# Nanobody mutations against a bacterial DUF433 domain-containing protein

A surface that mixes hydrocarbon with charge poses a chemical problem: a binder must cover the nonpolar groups without stranding polar ones away from water. This site on a bacterial DUF433 domain-containing protein was such a surface, with aliphatic side chains on short strands beside helices bearing aromatic, aliphatic and charged residues.

Target sequence: MTIVESTQEVPLTVTPDGTIRITGSRVSLDSVIYHYRHGATAEEIALRFPGLRLADIHSCISYCLNHQEEVDDYLANRERSAAALRERISTDPLQQQGVNEMRERIKARQADCGEMP

Starting nanobody (VHH): EVQLVESGGGLVKPGGSLRLSCAASGFTFSGKLLFWFRQAPGKEREFVSAIAFLGLTNYADSVKGRFTISRDNAKNSLYLQMNSLRAEDTAVYYCVTNPIPSEPDAGYWGQGTLVTVSS

Predicted starting complex, target first:
């Protein structure tokens, strides 16, 4: 029996800067998976991120469970990028200047830091 | 050693089609975010399309509906089917993996393949 496989519309969007976000929001996949893996239910995640629909949270979790290896690789790359950025900022002579728009390109993205428990 | 080699570029008339390919060596595409970027003469590089996990894709608004990104992990290859080409699609197209803006050395870029859309 052949199962018709189609691109399922998962509520995830990959952005040009390599971030995967819940579609229509600024919430990263990283944040949702972090809380899920630390024991949060989808309902508790919805409380933490009130702009997310519960159905979208469940869809994200299900998608990630079916693609765990890829998700783990993605999250590892994200962590390496964040660590590298922190190191460059701390050593950049223009960092004091960079208070200014130093990382305009990443300022919007600092968002993933909105994450943590 | 990581290498990305693009191919399939060329001269095509407006309304025509091209299919770009990117072959990787020295690593596997499996589990990687894969991207097409392009750079027109005198312009900055711009995002064209991305593909991540099975079925997760994104496109720049200017190409949505005309371009289709795909991957074949068994052949370690990435593709871009470009239909209904326009003059403004003229650019060097780059295959990119791991395009982390905050870590430029972590990303791998191919040499690019030129697409010229001209009468």

All structures and binding effects were computed with a model rather than measured. Each design was compared with the template, meaning the best design up to that point. Numbering runs sequentially along each chain and follows no antibody scheme.

## Phe53 to Leu

Mutating Phe53 to Leu in CDR2 was disfavored by the calculation. The ring had rested against the target's Ile20, Tyr63, Glu70, Val71 and Tyr74, whereas the leucine design could not be placed reliably. Leucine, smaller and branched, probably filled this space less well.

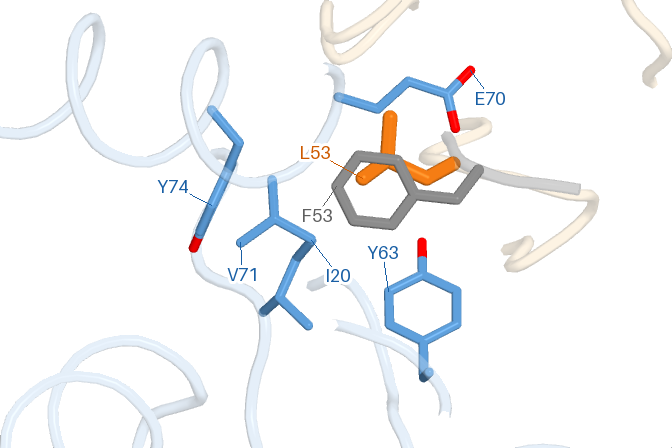
Phe53 (old side chain, gray) to Leu (new, orange), with target Ile20, Tyr63, Glu70, Val71 and Tyr74 in blue. Only one of the repeated predictions is pictured each time, with dashes for its possible hydrogen bonds; the discussion ignores those that don't recur across predictions.

## Asn98 to Ser

Asn98 to Ser, in CDR3, left predicted binding about the same and was not kept. Asparagine had only grazed target Asn77. The shorter serine, also polar, found no lasting partner, and the nanobody shifted on the target.

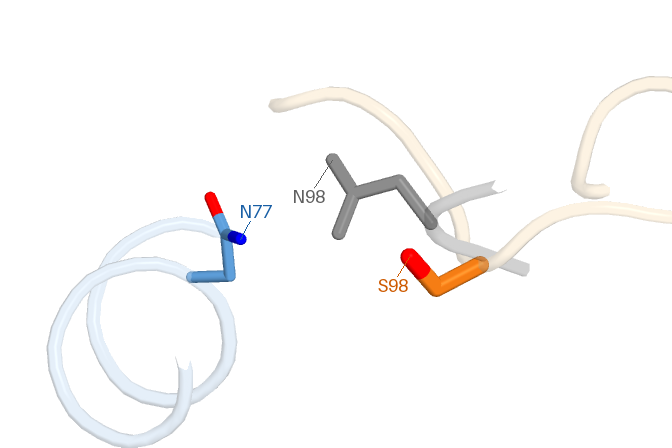
Asn98 to Ser, beside target Asn77.

## Ala50 to Met

Ala50 to Met gave a predicted loss. This CDR2 methyl group had sat against target Val14, and with methionine the binding geometry became uncertain. There was probably too little room for a long side chain.

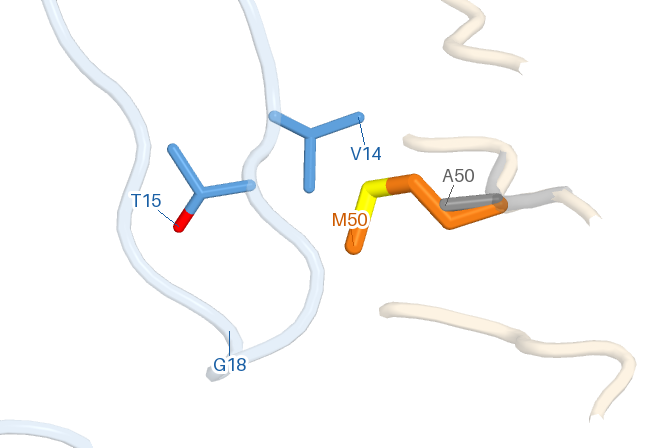
Ala50 to Met, overlaid on the template's pose, with target Val14, Thr15 and Gly18.

## Ser102 to His

The calculation was indifferent to Ser102 to His in CDR3, so serine stayed. Its faint contact with target Ser81 gave way to no persistent contact from histidine. Elsewhere, binder Leu54 met target Tyr63 while binder Leu56 left target Ile20, possibly an even trade.

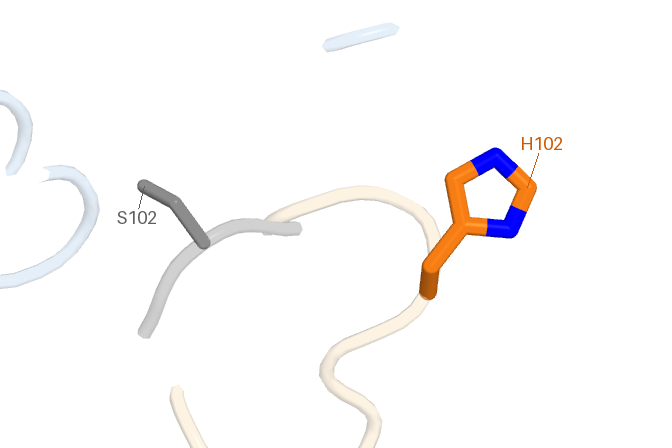
Ser102 to His, with the template overlaid on the new pose and no target residue near enough to draw.

## Leu56 to Arg

With Leu56 to Arg in CDR2, the nanobody was less likely to bind, by the model. Leucine had covered target Leu12 and Ile20, and no dependable complex emerged with arginine. Those hydrocarbon neighbors would presumably offer little compensation for stripping water from a charge.

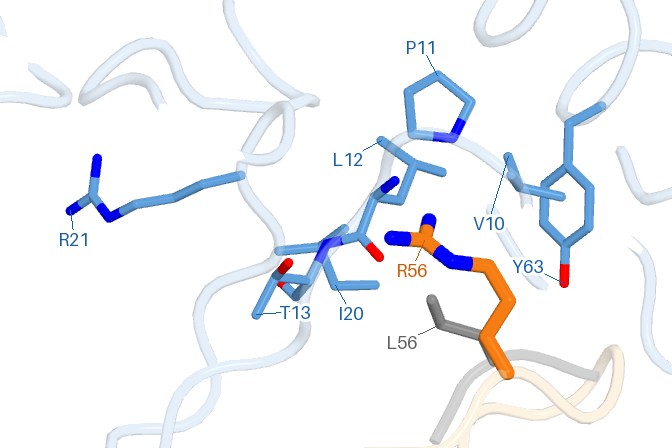
Leu56 to Arg, overlaid on the template's pose, near target Leu12, Ile20, Arg21 and Tyr63.

## Phe53 to Met

A predicted loss followed from Phe53 to Met. The ring's seat between target Ile20 and the helix carrying Tyr74 had no well-defined counterpart in this design. Methionine is hydrophobic but flexible, which suggested that shape mattered here too.

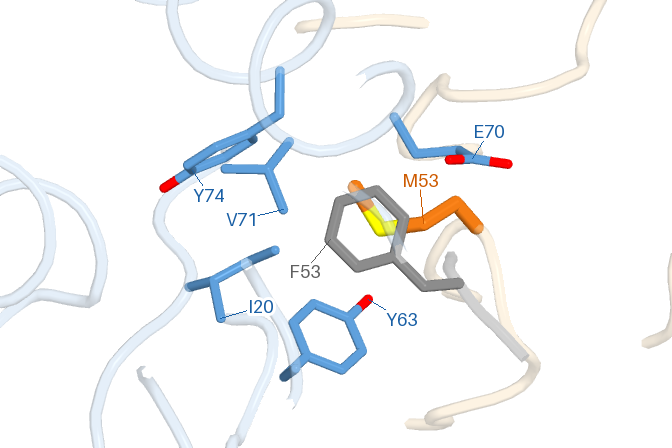
Phe53 to Met, among target Ile20, Tyr63, Glu70, Val71 and Tyr74.

## Glu103 to Tyr

Glu103 to Tyr, in CDR3, was favored by the calculation and entered the template. Glutamate had merely brushed target Ser81 and Arg88, while tyrosine lay against target Leu85. A broad ring plausibly suited this nonpolar stretch of helix better than a loosely engaged carboxylate.

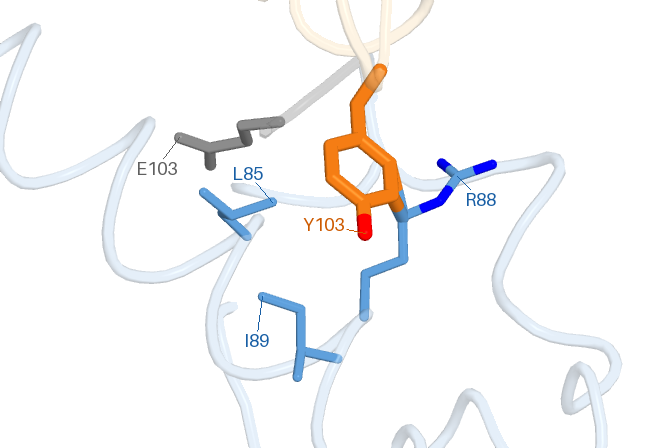
Glu103 to Tyr, with the earlier binder overlaid on the new pose, near target Leu85, Arg88 and Ile89.

## Leu56 to Tyr

Leu56 to Tyr produced a large predicted loss. In the updated template, leucine touched target Leu12 and Tyr63; with tyrosine, the model could not settle on a complex. The rigid phenol may have been too bulky for that space.

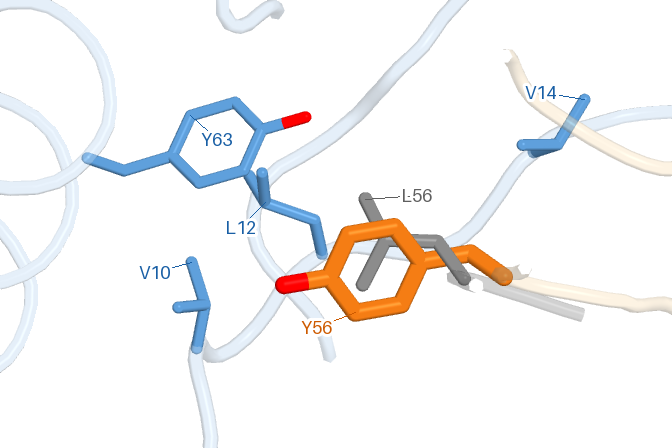
Leu56 to Tyr, with target Val10, Leu12, Val14 and Tyr63.

## Gly31 to Arg

Gly31 to Arg, in CDR1, was neutral in the calculation and was set aside. Glycine had skimmed target Glu70, Asp73 and Tyr74, whereas arginine contacted Asp73 and formed a salt bridge with Glu69. However, binder Lys32 came near the like charge of target Arg80, and binder Pro101 parted from target Asp17, perhaps cancelling the benefit.

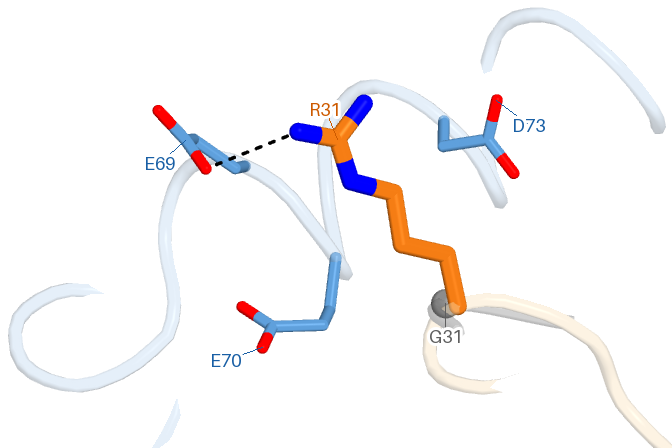
Gly31 to Arg, facing target Glu69, Glu70 and Asp73.

## Phe53 to Tyr

The calculation strongly disfavored Phe53 to Tyr. Phenylalanine had combined its ring packing with a backbone hydrogen bond to target Tyr63, but the tyrosine design had no trustworthy placement. The added hydroxyl might have been crowded, or buried without a partner.

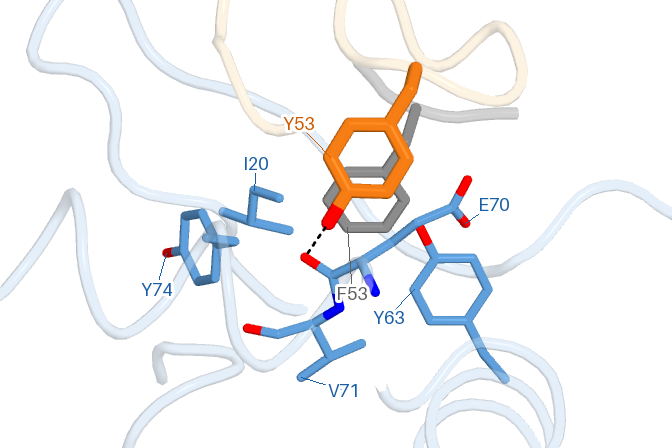
Phe53 to Tyr, among target Ile20, Tyr63, Glu70, Val71 and Tyr74.

## Asn98 to Leu

Asn98 to Leu made binding less likely, by the model. A marginal contact with target Asn77 became an equally marginal one with Gly18, and binder Ile100 lost its packing against target Ser81. Since serine had been tolerated, a bulkier nonpolar residue may have disturbed the loop.

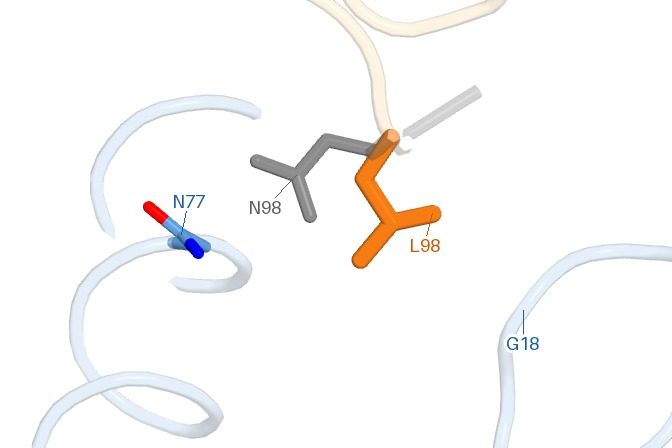
Asn98 to Leu, with target Gly18 and Asn77.

## Leu56 to Phe

After Leu56 to Phe, the nanobody was far less likely to bind, by the model. Leucine's fit against target Leu12 and Tyr63 gave way to an uncertain arrangement. Tyrosine had behaved similarly, pointing to the ring's bulk or shape more than the hydroxyl.

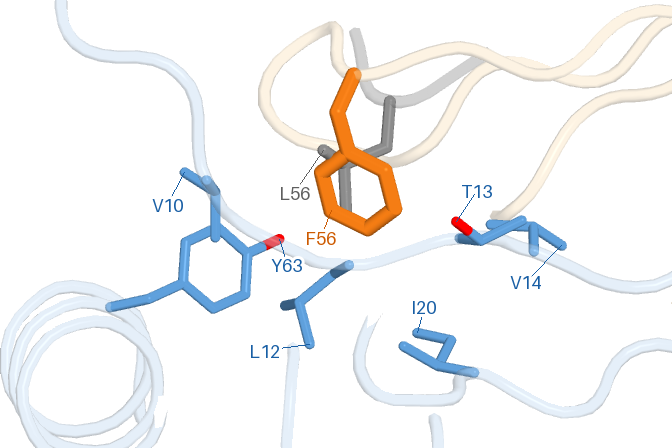
Leu56 to Phe, near target Leu12, Val14, Ile20 and Tyr63.

## Ala106 to Tyr

Ala106 to Tyr brought neither a predicted gain nor a loss, and alanine was retained. Neither side chain at this CDR3 position engaged the target consistently. A new contact between binder Tyr103 and target Met102 apparently added little.

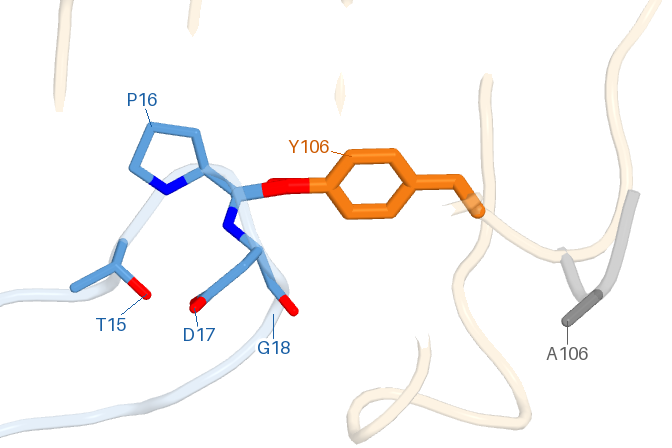
Ala106 to Tyr, with the template overlaid on the new pose, near target Thr15, Pro16, Asp17 and Gly18.

## Gly31 to His

Gly31 to His yielded a predicted gain and joined Tyr103 in the template. Where glycine had hardly reached the helix, histidine lay against target Glu69, Glu70 and Asp73 and hydrogen-bonded to Asp73. Further hydrogen bonds linked binder Lys32 to target Asn77 and binder Tyr103 to target Asp92.

As with arginine, binder Lys32 approached target Arg80 and binder Pro101 left target Asp17. The new hydrogen bonds may therefore have been what set histidine apart.

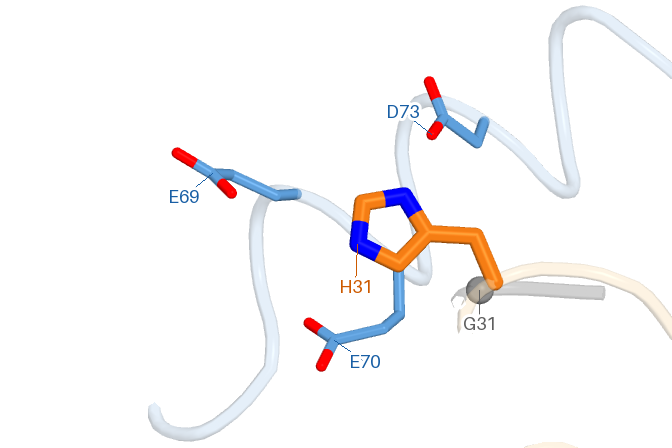
Gly31 to His, facing target Glu69, Glu70 and Asp73.

## Ile100 to Leu

Ile100 to Leu, in CDR3, was disfavored by the calculation. The side chain's contact moved from target Leu85 to Ser81. Binder Pro101 regained target Asp17, but binder Tyr103 lost its hydrogen bond to target Asp92. Moving a methyl branch seemed enough to reseat the loop.

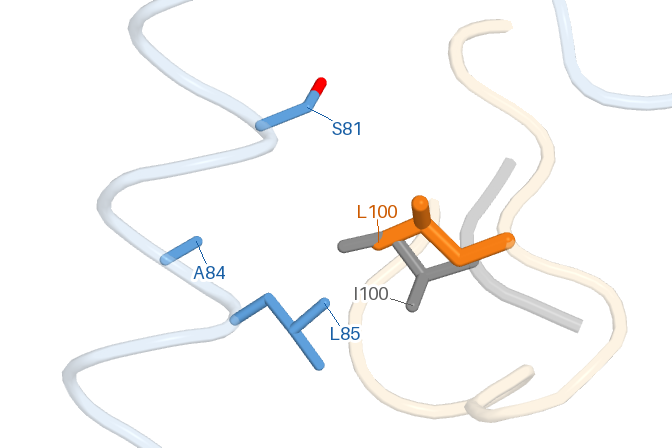
Ile100 to Leu, beside target Ser81, Ala84 and Leu85.

## Tyr103 to Ala

Shortening Tyr103 to Ala led to a predicted loss. Tyrosine had spanned target Leu85, Arg88, Ile89 and Asp92, hydrogen-bonding to the last. Alanine scarcely reached Leu85 and Arg88, so the missing packing and hydrogen bond were the likely cause.

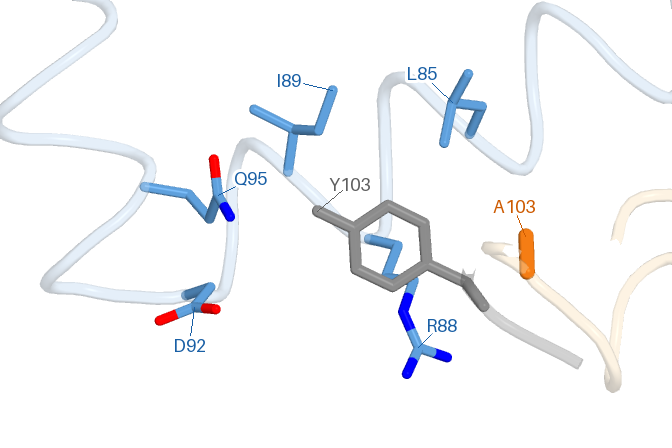
Tyr103 to Ala, with target Leu85, Arg88, Ile89, Asp92 and Gln95.

## Tyr103 to Phe

By the model, Tyr103 to Phe left the nanobody less likely to bind. The ring still met target Leu85 and Arg88, but the Ile89 contact and Asp92 hydrogen bond disappeared. New packing of binder Asn98 against target Asn77 did not compensate, suggesting that the hydroxyl itself contributed.

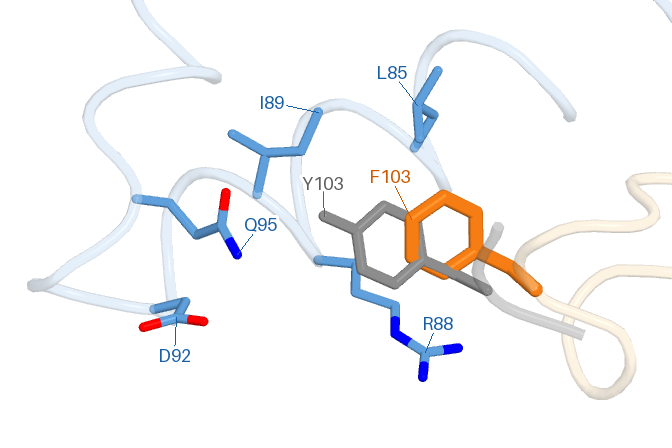
Tyr103 to Phe, with target Leu85, Arg88, Ile89, Asp92 and Gln95.

## Lys32 to Arg

The calculation favored Lys32 to Arg in CDR1, and this design became the template. Arginine preserved lysine's hydrogen bond to target Asn77 and also packed against that residue, although the like charge of target Arg80 remained close. Its flat guanidinium group probably supplied more contact surface than lysine's amine.

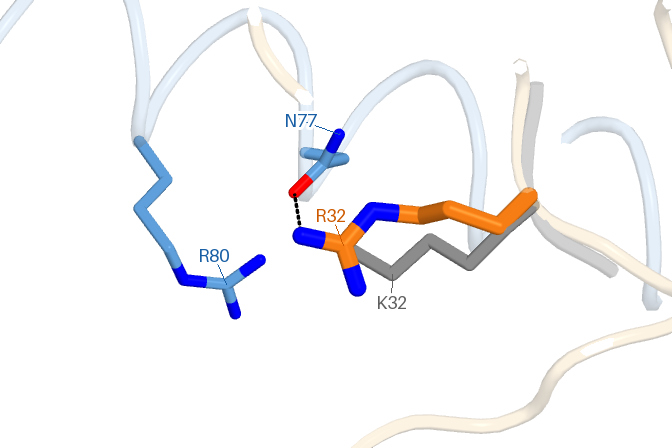
Lys32 to Arg, near target Asn77 and Arg80.

## The highest-ranked design

The best design combined Gly31 to His, Lys32 to Arg and Glu103 to Tyr. By the model, it was far more likely to bind than the starting nanobody, and its interface was predicted with confidence.

Final sequence: EVQLVESGGGLVKPGGSLRLSCAASGFTFSHRLLFWFRQAPGKEREFVSAIAFLGLTNYADSVKGRFTISRDNAKNSLYLQMNSLRAEDTAVYYCVTNPIPSYPDAGYWGQGTLVTVSS

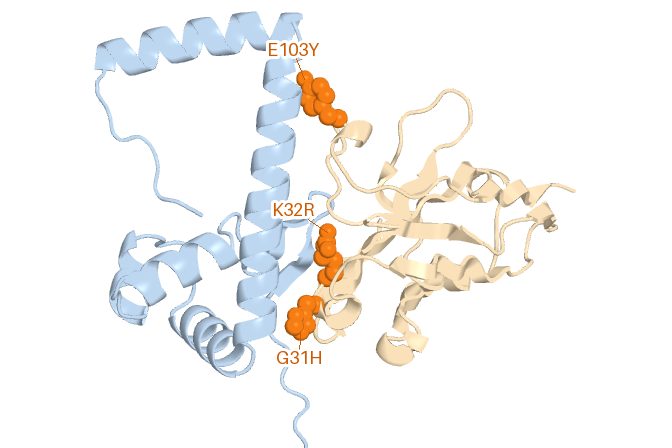
The final complex, with the target pale blue, the binder pale orange and the mutated side chains His31, Arg32 and Tyr103 as orange spheres.

## What the predictions favored at this site

The predictions favored a closely fitted hydrophobic center in CDR2: phenylalanine at 53 against target Ile20, Tyr63 and Tyr74, leucine at 56 against target Leu12, and a small alanine at 50 against target Val14. Binder Leu33, Phe35, Phe37 and Phe47 covered the region around target Val14 and Pro16. Binder Asn58 hydrogen-bonded to the Val14 backbone, and binder Asp105 paired with target Arg88, although none of these supporting positions was varied.

Along the helices, the model preferred side chains that both packed and hydrogen-bonded: histidine at 31 with target Asp73, arginine at 32 with target Asn77, and tyrosine at 103 with target Leu85 and Asp92. It also preferred isoleucine to leucine at 100, and a small polar residue to leucine at 98.

The mutations most to avoid, by the calculation, were tyrosine at 53 and aromatic rings at 56. Next came leucine or methionine at 53, arginine at 56, methionine at 50 and removal of the hydroxyl or ring at 103. Larger residues at binder positions 102 and 106 offered no predicted gain, and neither did arginine at 31, despite its salt bridge.